Side-chain swaps in an antibody Fv against a DUF721 domain-containing protein

The target is a DUF721 domain-containing protein from a Saprospiraceae bacterium, possibly just one domain of it, and its residues carry no prefix: MRDHESKLKDLLKNFSEQGHLKGKLLNKRIEIIWKERYQSIAVYTTKVQFKDGQLAVWVSSAPLRYELNLKKVQIILQLNEALKENLIVRLDIR

Our starting Fv has heavy (H:) and light (L:) chains, each numbered sequentially: VH: DVQLVESGGGLVQPGGSLRLSCTVSGISVSDNFMTWVRQAPGKGLEYIGYIGFDGGTNYADSVKGRFTISKDTSKNTVYLQMNSLRAEDTAVYYCARIDVILSSLGLWGQGTLVTVSS VL: DIQMTQSPSTLSASVGDRVTITCQSSQNVYSNDNLSWYQQKPGKAPKLLIYWASNLQSGVPSRFSGSGSGTEFTLTISSLQPDDFATYYCAGEFLGPRITFGQGTKLEIK

Co-folded model of the target and the binder:
Amino acid sequence: MRDHESKLKDLLKNFSEQGHLKGKLLNKRIEIIWKERYQSIAVYTTKVQFKDGQLAVWVSSAPLRYELNLKKVQIILQLNEALKENLIVRLDIR
Amino acid sequence: DVQLVESGGGLVQPGGSLRLSCTVSGISVSDNFMTWVRQAPGKGLEYIGYIGFDGGTNYADSVKGRFTISKDTSKNTVYLQMNSLRAEDTAVYYCARIDVILSSLGLWGQGTLVTVSS
Amino acid sequence: DIQMTQSPSTLSASVGDRVTITCQSSQNVYSNDNLSWYQQKPGKAPKLLIYWASNLQSGVPSRFSGSGSGTEFTLTISSLQPDDFATYYCAGEFLGPRITFGQGTKLEIK
């Protein structure tokens, strides 16, 4: 039936669009959590990007970059706890 | 080995001024958030304020306007300038390093005593 | 105006006892878990025990543990040792940022 086939195509399109929107919302949610959770360093955070389990954070302070690299495991655990999901697998400080 | 050593404490009259120094070795004051915490005799700990990477400061309400935190990176030293001193400012003054990621004070000096009395 | 209140103010206990100290905040600490615990012995600077409410600082004995979130936190010593005689402080981080200490709990052995 054309109605049945058309509904299937609409459903698949909606899943694709929902996946794209979900990825953008997740990226923003992680950025918000980062900046709010680490209030003393939020002003030094210039960019936050999340894709495929990798979180990348750009910071404008070299001493802060060094400190963050020393504490990656602890930060990943804290952020995943705040997310209530084990989404972050790697943390890259740029 | 990291060491934080406070100095400059002593007896001072009410309304007077005193500058405390925290000389740091093993880490750079330019690379760290540094803080002052005081403890009146027989009392608990009281946060005073901090100085951050680029010299930004923050102060507790009890000392705002009277105390100033600064640093001299060439001497690797943090200062606490205390003005308009009062009897309630009598305390042991500690410097400490803030871990701004862990939100905690893992490194402390041994303290210097300031007594404000007539 | 933020208040951090510890209970009890003084605690007497024997070696081997399980002891619990509570810390209550008038407001949520930042991120609900930016709370730390310190041990201070007479004439010494405080020593960090616990950060992020429940994380043990390196070199601290495993008999120390922390729990809680938001406004209520607990430090537990599972089996009290003679070395644990001290005053204990909680400290919360709040928006600003700013740090507020509890008034302390003196733990007396015996």
């Amino acid at each position: 039936m054309r109605d049945h086939e058309s509904k299937l195509k609409d459903l698949l399109k909606n899943f694709s669009e929902q996946g794209h929107l979900k990825g953008k919302l997740l990226n923003k949610r992680i950025e918000i959590i980062w900046k709010e959770r680490y209030q003393s360093i939020a002003v030094y955070t210039t960019k936050v990007q999340f894709k495929d389990g990798q979180l990348a954070v750009w910071v404008s302070s070299a001493p802060l970059r060094y400190e963050l690299n020393l504490k990656k495991v602890q930060i990943i655990l804290q952020l995943n706890e705040a997310l209530k999901e084990n989404l972050i697998v790697r943390l890259d400080i740029r | 080995d990291v060491q934080l050593v406070e100095s400059g404490g002593g007896l001072v009259q009410p309304g007077g001024s005193l500058r405390l120094s925290c000389t740091v070795s093993g880490i750079s004051v330019s690379d760290n958030f540094m803080t002052w915490v005081r403890q009146a005799p027989g009392k608990g700990l009281e946060y005073i304020g901090y100085i951050g990477f680029d010299g930004g400061t923050n102060y507790a309400d009890s000392v705002k306007g009277r105390f100033t935190i600064s640093k001299d990176t060439s001497k690797n030293t943090v200062y606490l300038q205390m003005n308009s001193l009062r009897a309630e400012d009598t305390a042991v003054y500690y410097c400490a390093r803030i871990d701004v990621i862990l939100s905690s004070l893992g490194l402390w000096g041994q303290g210097t005593l300031v007594t404000v009395s007539s | 105006d933020i208040q951090m209140t510890q209970s009890p103010s003084t605690l007497s206990a024997s070696v081997g006892d399980r002891v619990t100290i509570t810390c209550q905040s008038s407001q949520n600490v930042y991120s609900n878990d930016n709370l730390s615990w310190y041990q201070q012995k007479p004439g010494k600077a405080p020593k960090l025990l616990i950060y992020w409410a429940s994380n043990l600082q390196s070199g601290v004995p495993s008999r120390f543990s922390g729990s809680g979130s938001g406004t209520e936190f607990t430090l537990t010593i599972s089996s009290l040792q003679p070395d644990d005689f001290a005053t204990y402080y909680c400290a919360g981080e709040f928006l600003g940022p700013r740090i507020t200490f509890g008034q302390g709990t003196k733990l007396e052995i015996k």

Every structure and every change in binding you will meet here is a computational prediction, unconfirmed by measurement.

Design 1. The predicted outcome of L:F94I for engagement of the target is a loss. In the starting Fv, this CDR-L3 residue hydrogen bonds to the target's Q39 through its backbone. With isoleucine, the complex can no longer be placed reliably. Since the side chain did not make that bond, the effect may be indirect, with a beta-branched residue altering the loop's shape. The starting Fv remains our working design.

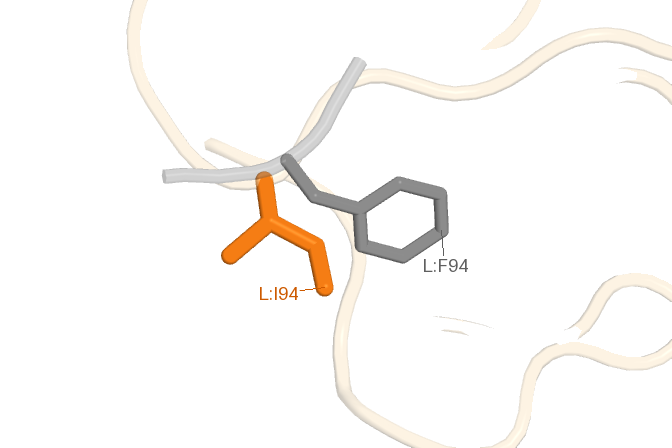
The swap L:F94I has no target residue near enough to draw; in these close-ups the old side chain is gray, the new one orange and the target blue. The close-ups each come from a single predicted structure, whose polar contacts are dashed; the discussion ignores those that don't recur across predictions.

Design 2. Per the model, H:V100F + L:Y30L probably lowers affinity. H:V100, in CDR-H3, rests on S40 and I41 in a target loop. L:Y30, in CDR-L1, lies against E36, R37 and Q39 and hydrogen bonds to the E36 backbone. The pair gives no dependable pose. Phenylalanine may be too bulky, and leucine has no hydroxyl to offer, but we cannot separate their effects. We keep neither.

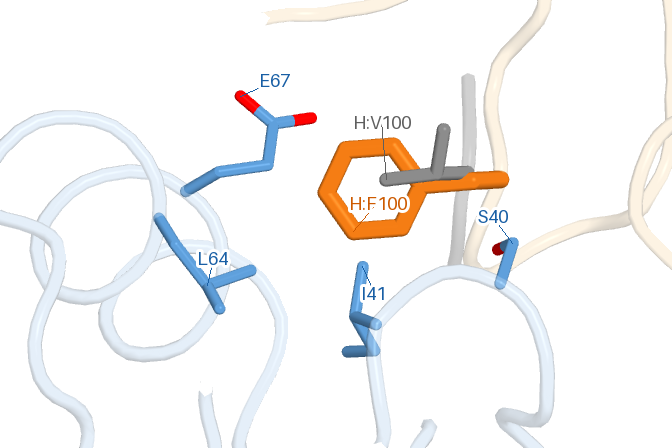
H:V100F is shown with target residues S40, I41, L64 and E67.

Design 3. For L:P97Q, the computed binding outlook is likely negative. The CDR-L3 proline sits against Q39, right beside L:G96, whose backbone hydrogen bonds to that same residue. With glutamine, the binding mode becomes uncertain. Proline restricts the backbone, so it may be holding this turn in a shape that suits the target. It stays.

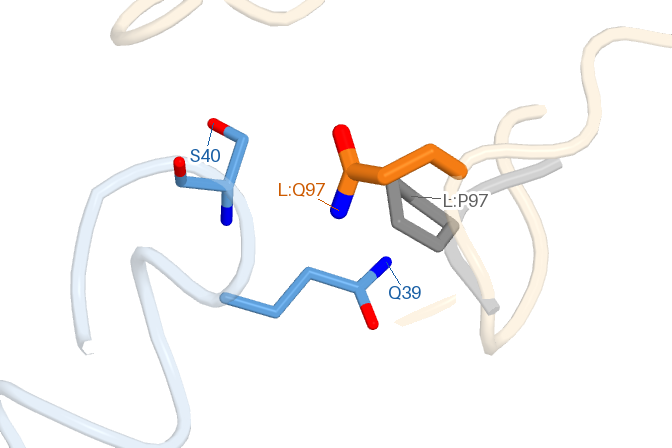
L:P97Q is shown with target residues Q39 and S40.

Design 4. Now we evaluate L:W52H, and the result is predicted to bind more loosely than the working design. This CDR-L2 tryptophan lies across Q74 and Q78, on one face of a target helix. Histidine yields no settled complex. It is still aromatic but is more polar, and may be a poorer partner for the hydrocarbon stems of those glutamines. We keep the tryptophan.

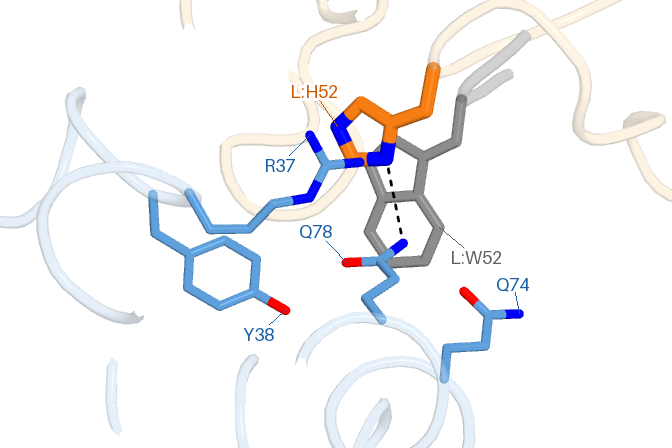
L:W52H is shown with target residues R37, Y38, Q74 and Q78.

Design 5. The modelled outcome of L:Y30F + L:S31G is a loss. Phenylalanine removes the hydroxyl available for bonding to the E36 backbone. Glycine removes a serine that lies against R37 and hydrogen bonds to it through both side chain and backbone. No trustworthy pose emerges, and either swap could be responsible, so the working design is unchanged.

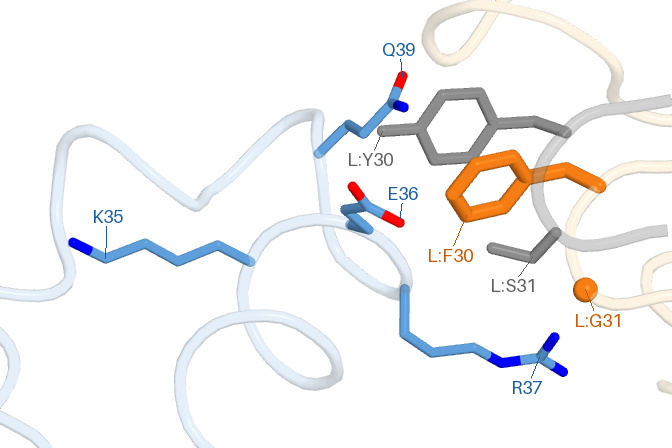
L:Y30F + L:S31G is shown with target residues K35, E36, R37 and Q39.

Design 6. According to the model, H:F53Y + H:V100L probably boosts affinity, and by a wide margin. In CDR-H2, the phenylalanine contacted Y44 and L64, and tyrosine extends that reach to S61 and P63. The leucine only grazes S40, I41 and L64, where valine sat firmly on the first two.

Hydrogen bonds shift as well. L:S31 gains one to the E36 backbone and L:E93 one to S40, while those from H:D54 to Y44, the L:S31 side chain to R37 and L:F94 to Q39 disappear. The tyrosine's wider footprint is a tempting explanation, but the swaps come together and neither can claim the credit. Both enter the working design.

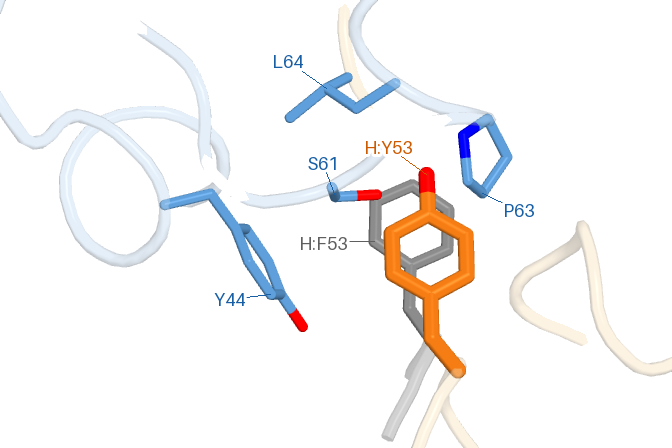
H:F53Y is shown with target residues Y44, S61, P63 and L64.

Design 7. For L:N34S, the predicted outlook for binding is negative. The CDR-L1 asparagine just brushes R37, and the shorter serine has no lasting contact with the target. L:S31 loses its bond to the E36 backbone, although L:Y30 gains one to the K35 backbone and L:F94 recovers its bond to Q39. That mixed exchange explains little, but perhaps position 34 needs enough length to reach R37. We leave the serine behind.

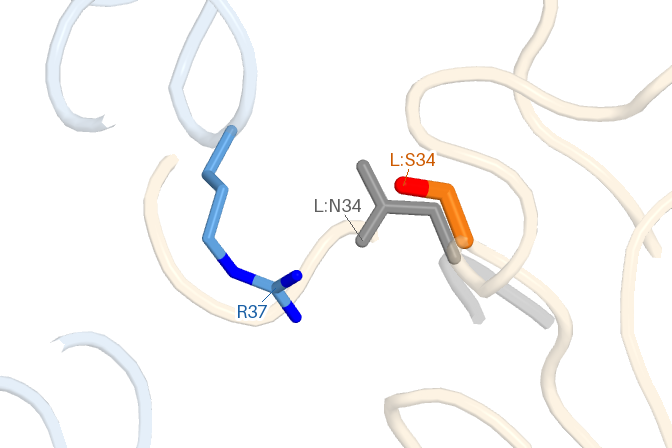
L:N34S is shown with target residue R37.

Design 8. Here it is L:Y30N under evaluation, and the result is expected to bind more tightly than the working design. By this stage the tyrosine's only contact is with Q39, and asparagine keeps it. The contacts therefore do not explain the gain. A compact amide may simply suit this polar edge better than a large, underused ring. We carry L:N30 forward.

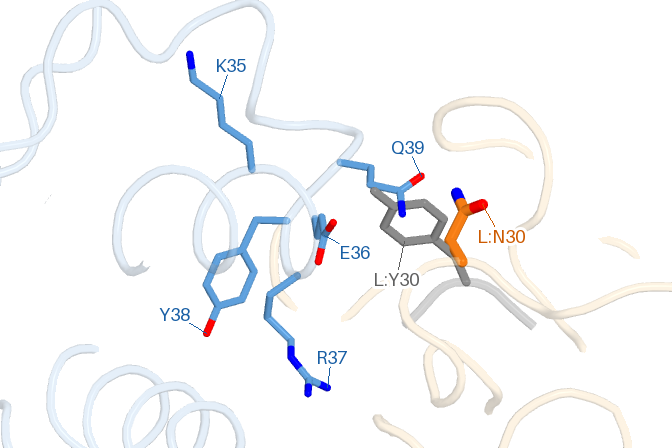
L:Y30N is shown with target residues K35, E36, R37, Y38 and Q39.

Design 9. The computed outcome of H:L100V is a loss of engagement. Leucine lightly skims S40, I41 and L64, whereas valine settles against I41 alone. Next door, H:I101 picks up Y38, but H:R97 now lies close to K71, positive charge against positive charge. That repulsion may be the cost, which would make this a matter of how CDR-H3 sits in this particular background. Leucine stays.

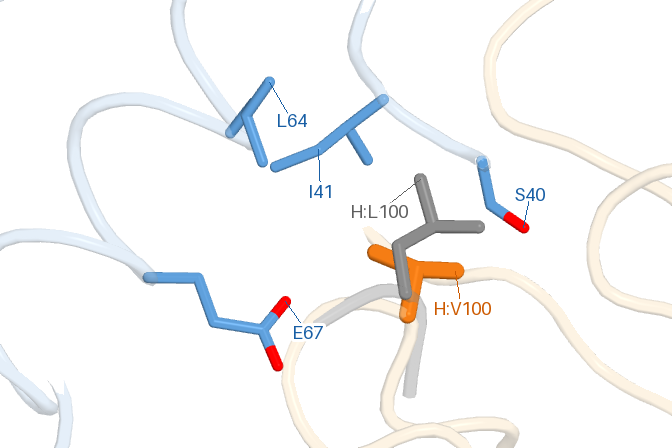
H:L100V is shown with target residues S40, I41, L64 and E67.

Design 10. Per the model, H:D99E probably lowers affinity sharply. This CDR-H3 aspartate forms a salt bridge with K71 while sitting near the like-charged E67. Glutamate keeps the charge and adds one methylene, yet it holds no stable contact with the target. H:I101 also comes off K71, L:P97 leaves S40, and L:Y51 loses a hydrogen bond to Q74. New contacts from H:I101 to Y38 and L:N30 to Q39 do not compensate. The bridge seems to need exactly the aspartate's reach, and we keep it.

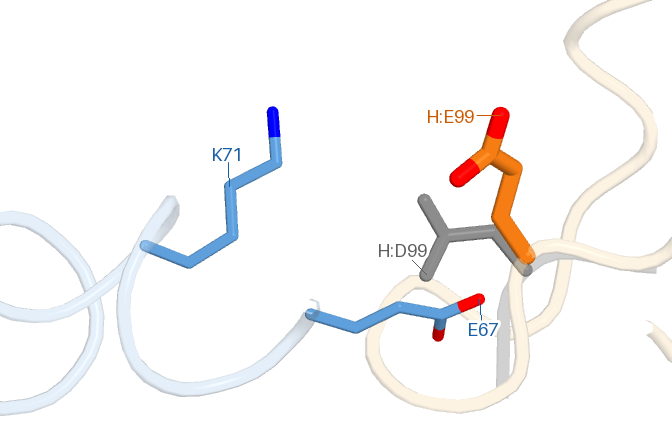
H:D99E is shown with target residues E67 and K71.

Design 11. For L:N30Y + L:W52I, the modelled binding outlook is likely negative. Tyrosine keeps Q39 and adds E36, with a hydrogen bond to its backbone. Isoleucine, though, makes only glancing contact with R37 and Q78, where tryptophan covered Q74 and Q78. L:N34 gains a bond to R37, but L:S31 loses its bonds to the E36 and R37 backbones, and L:Y51 its bond to Q74. Like charges also meet, H:R97 near K71 and L:D33 near E81. Design 8 already favored asparagine at position 30, so we cannot pin this on the isoleucine. Neither swap is kept.

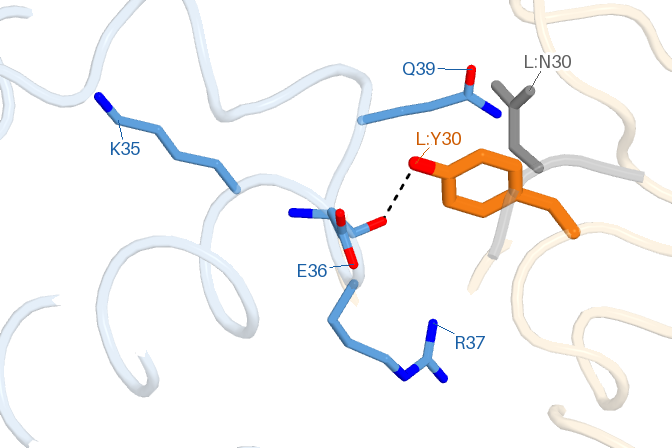
L:N30Y is shown with target residues K35, E36, R37 and Q39.

Design 12. We evaluate H:L100V + L:N34L + L:W52I, and the result is a tighter predicted binder than the working design. Valine rests on I41. Leucine lies against R37, which asparagine hardly reached, and may suit the arginine's long aliphatic stem. Isoleucine this time covers both Q74 and Q78, as tryptophan did. H:F33 comes onto S40 and I41, and H:D54 onto Y44, while L:N30 leaves Q39 and L:S31 gives up its bonds to the target backbone.

Recall that the valine lost on its own, and the isoleucine belonged to a losing pair. That makes L:N34L an interesting suspect, but it is never tested alone, so the gain belongs to the combination. All three go forward.

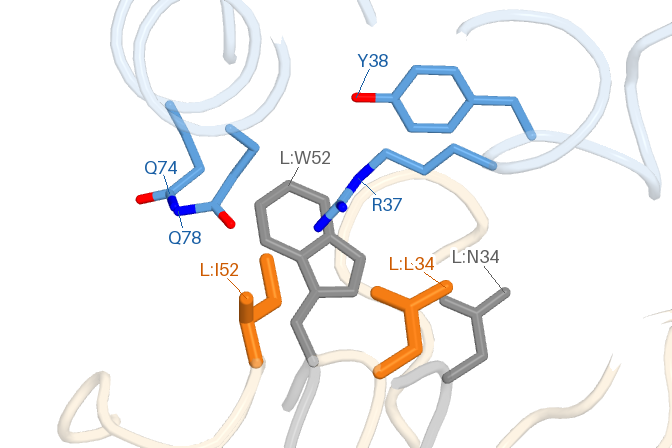
L:W52I + L:N34L is shown with target residues R37, Y38, Q74 and Q78.

Design 13. The predicted outcome of L:S31N for target engagement is a large loss. Serine and asparagine both lie against R37, and the only other change is a new contact between H:F33 and Y44. Nothing in those contacts accounts for such a drop. Possibly the space beside R37 is too tight for the larger amide. Serine stays.

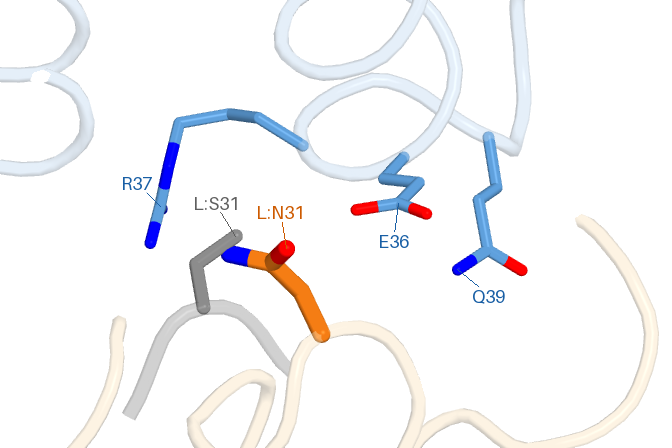
L:S31N is shown with target residues E36, R37 and Q39.

Design 14. The model suggests that H:I101P greatly lowers affinity. This CDR-H3 isoleucine nestles among Y38 and the helical residues E67, L68, K71 and I75. With proline, no credible pose is found. Proline has less reach, lacks a backbone NH and constrains the loop, so it probably both vacates a hydrophobic anchor site and distorts its surroundings. We retain isoleucine.

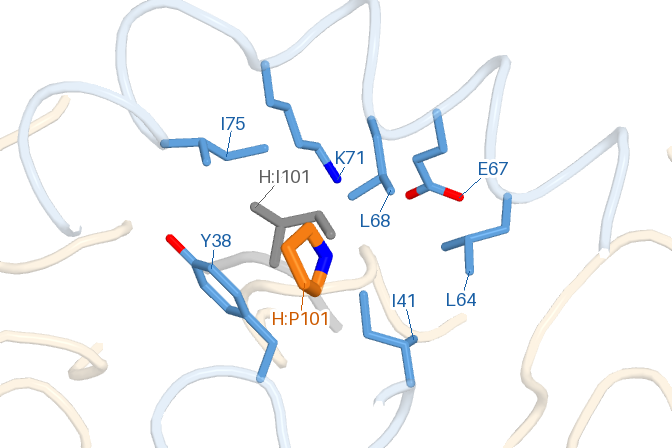
H:I101P is shown with target residues Y38, I41, L64, E67, L68, K71 and I75.

Design 15. For H:Y53I, the computed binding outlook is likely positive. Tyrosine touches Y44, P63 and L64, and isoleucine keeps Y44 and L64 while giving up P63. Nearby, H:V100 regains S40 and H:F33 lets go of I41. So this patch does not seem to need a ring, and a compact hydrophobic side chain may fit it more snugly. H:I53 joins the working design.

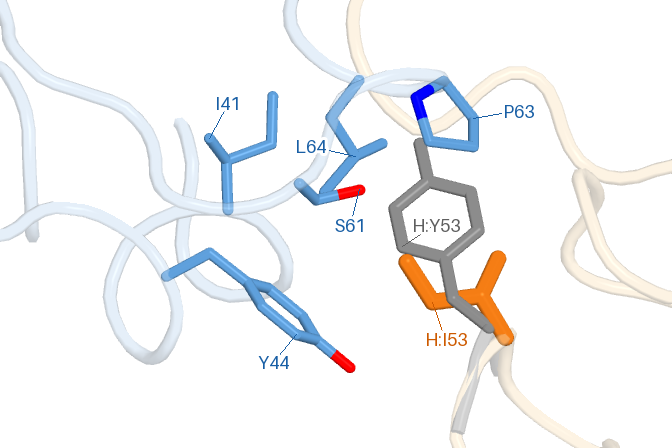
H:Y53I is shown with target residues I41, Y44, S61, P63 and L64.

Design 16. With L:P97L under evaluation, we get a much looser predicted binder than the working design. Proline now rests on S40, and leucine touches both S40 and Q39. Notice that the extra contact brings no benefit. Together with the glutamine in design 3, this suggests that what counts is proline's hold on the CDR-L3 backbone. We keep it.

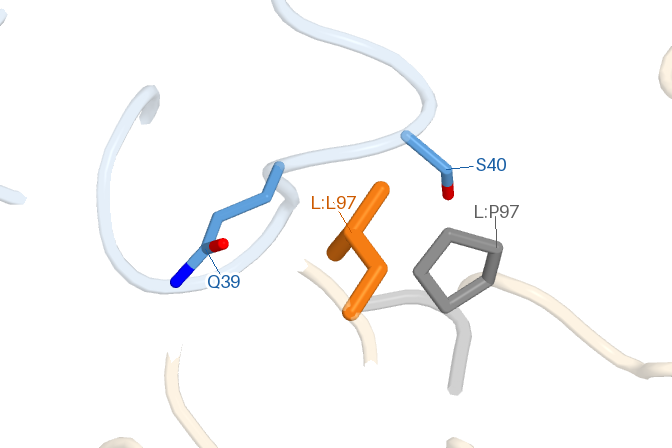
L:P97L is shown with target residues Q39 and S40, with the old binder laid onto the new pose.

Design 17. The modelled outcome of L:S31D is a large loss. The serine lies against R37, so you might expect an aspartate to form a salt bridge, but the complex no longer has a reliable pose. L:D33 and the target's E36 already put negative charge nearby. Since neutral asparagine also fares badly, size or shape may matter as much as charge. Serine is retained.

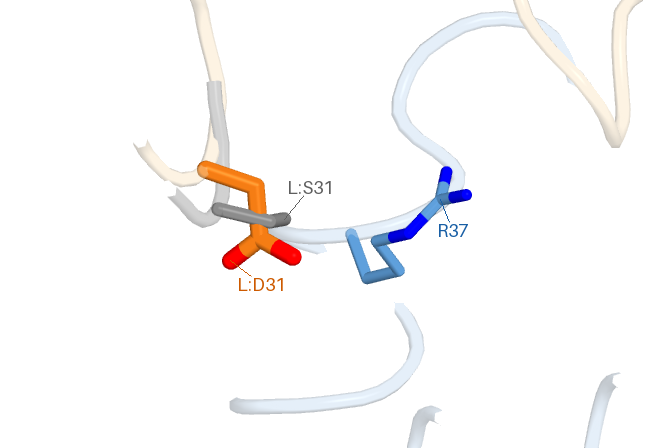
L:S31D is shown with target residue R37.

Design 18. Per the model, L:S31G + L:I52T probably lowers affinity a great deal. Glycine scarcely reaches R37, on which serine rested. Threonine makes a hydrogen bond to Q74 but gives up isoleucine's packing across Q74 and Q78. Both swaps shed contact surface, and the new bond evidently does not repay it, although we cannot divide the blame. Neither is adopted.

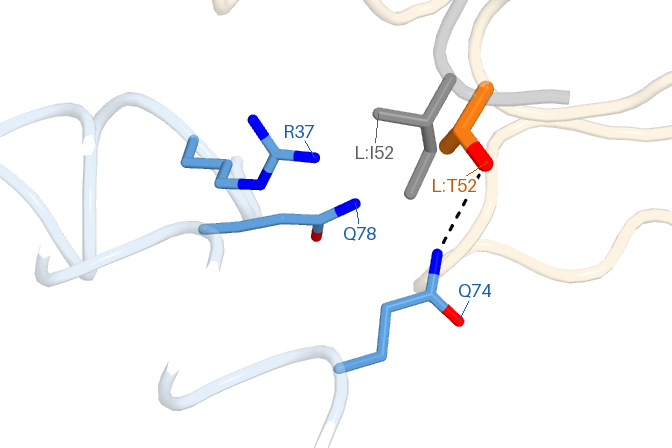
L:I52T is shown with target residues R37, Q74 and Q78.

The best Fv overall is design 15. It differs from the start by H:F53I + L:Y30N + L:N34L + L:W52I, has a confidently modelled interface and is predicted to bind far better. Here is its sequence: VH: DVQLVESGGGLVQPGGSLRLSCTVSGISVSDNFMTWVRQAPGKGLEYIGYIGIDGGTNYADSVKGRFTISKDTSKNTVYLQMNSLRAEDTAVYYCARIDVILSSLGLWGQGTLVTVSS VL: DIQMTQSPSTLSASVGDRVTITCQSSQNVNSNDLLSWYQQKPGKAPKLLIYIASNLQSGVPSRFSGSGSGTEFTLTISSLQPDDFATYYCAGEFLGPRITFGQGTKLEIK

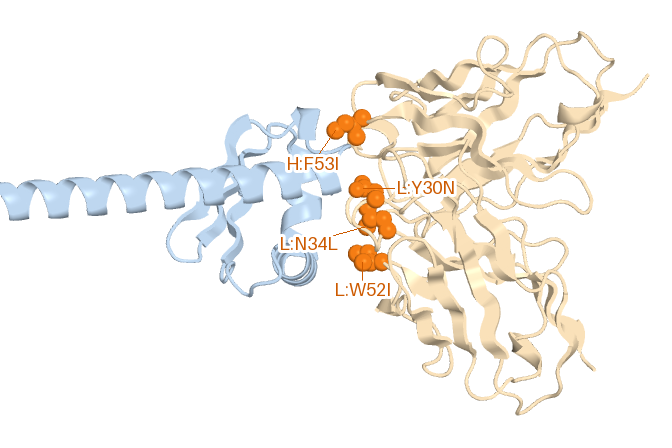
The whole final complex is shown with the target pale blue, the binder pale orange and the side chains that differ from the start as orange spheres.

So what does this target want? At the center, the predictions favor a CDR-H3 that pairs H:R97 with E67 and a short acid, H:D99, with K71, while hydrophobic H:I101 lies among E67, L68, K71 and I75. Beside it they favor a medium aliphatic residue at H:100 by S40 and I41, with valine or leucine depending on the background. Against Y44 and L64, isoleucine at H:53 is preferred to tyrosine, with H:D54 hydrogen bonding to Y44.

On the light chain, they favor asparagine at L:30, which ends up bonded to the E36 backbone, and a small serine at L:31 against R37, with L:D33 supplying the salt bridge. Leucine at L:34 and isoleucine at L:52, the latter over Q74 and Q78, are supported only as part of a combination. In CDR-L3, they favor keeping L:F94 and L:P97 around the backbone bond from L:G96 to Q39.

The predictions argue against lengthening H:D99, putting proline at H:101, enlarging L:S31, shrinking L:34 to serine or replacing L:P97, and polar residues at L:52 appear only in losing designs. Above all, they favor fit over added contact, since an extra touch or a new hydrogen bond repeatedly comes with weaker predicted binding.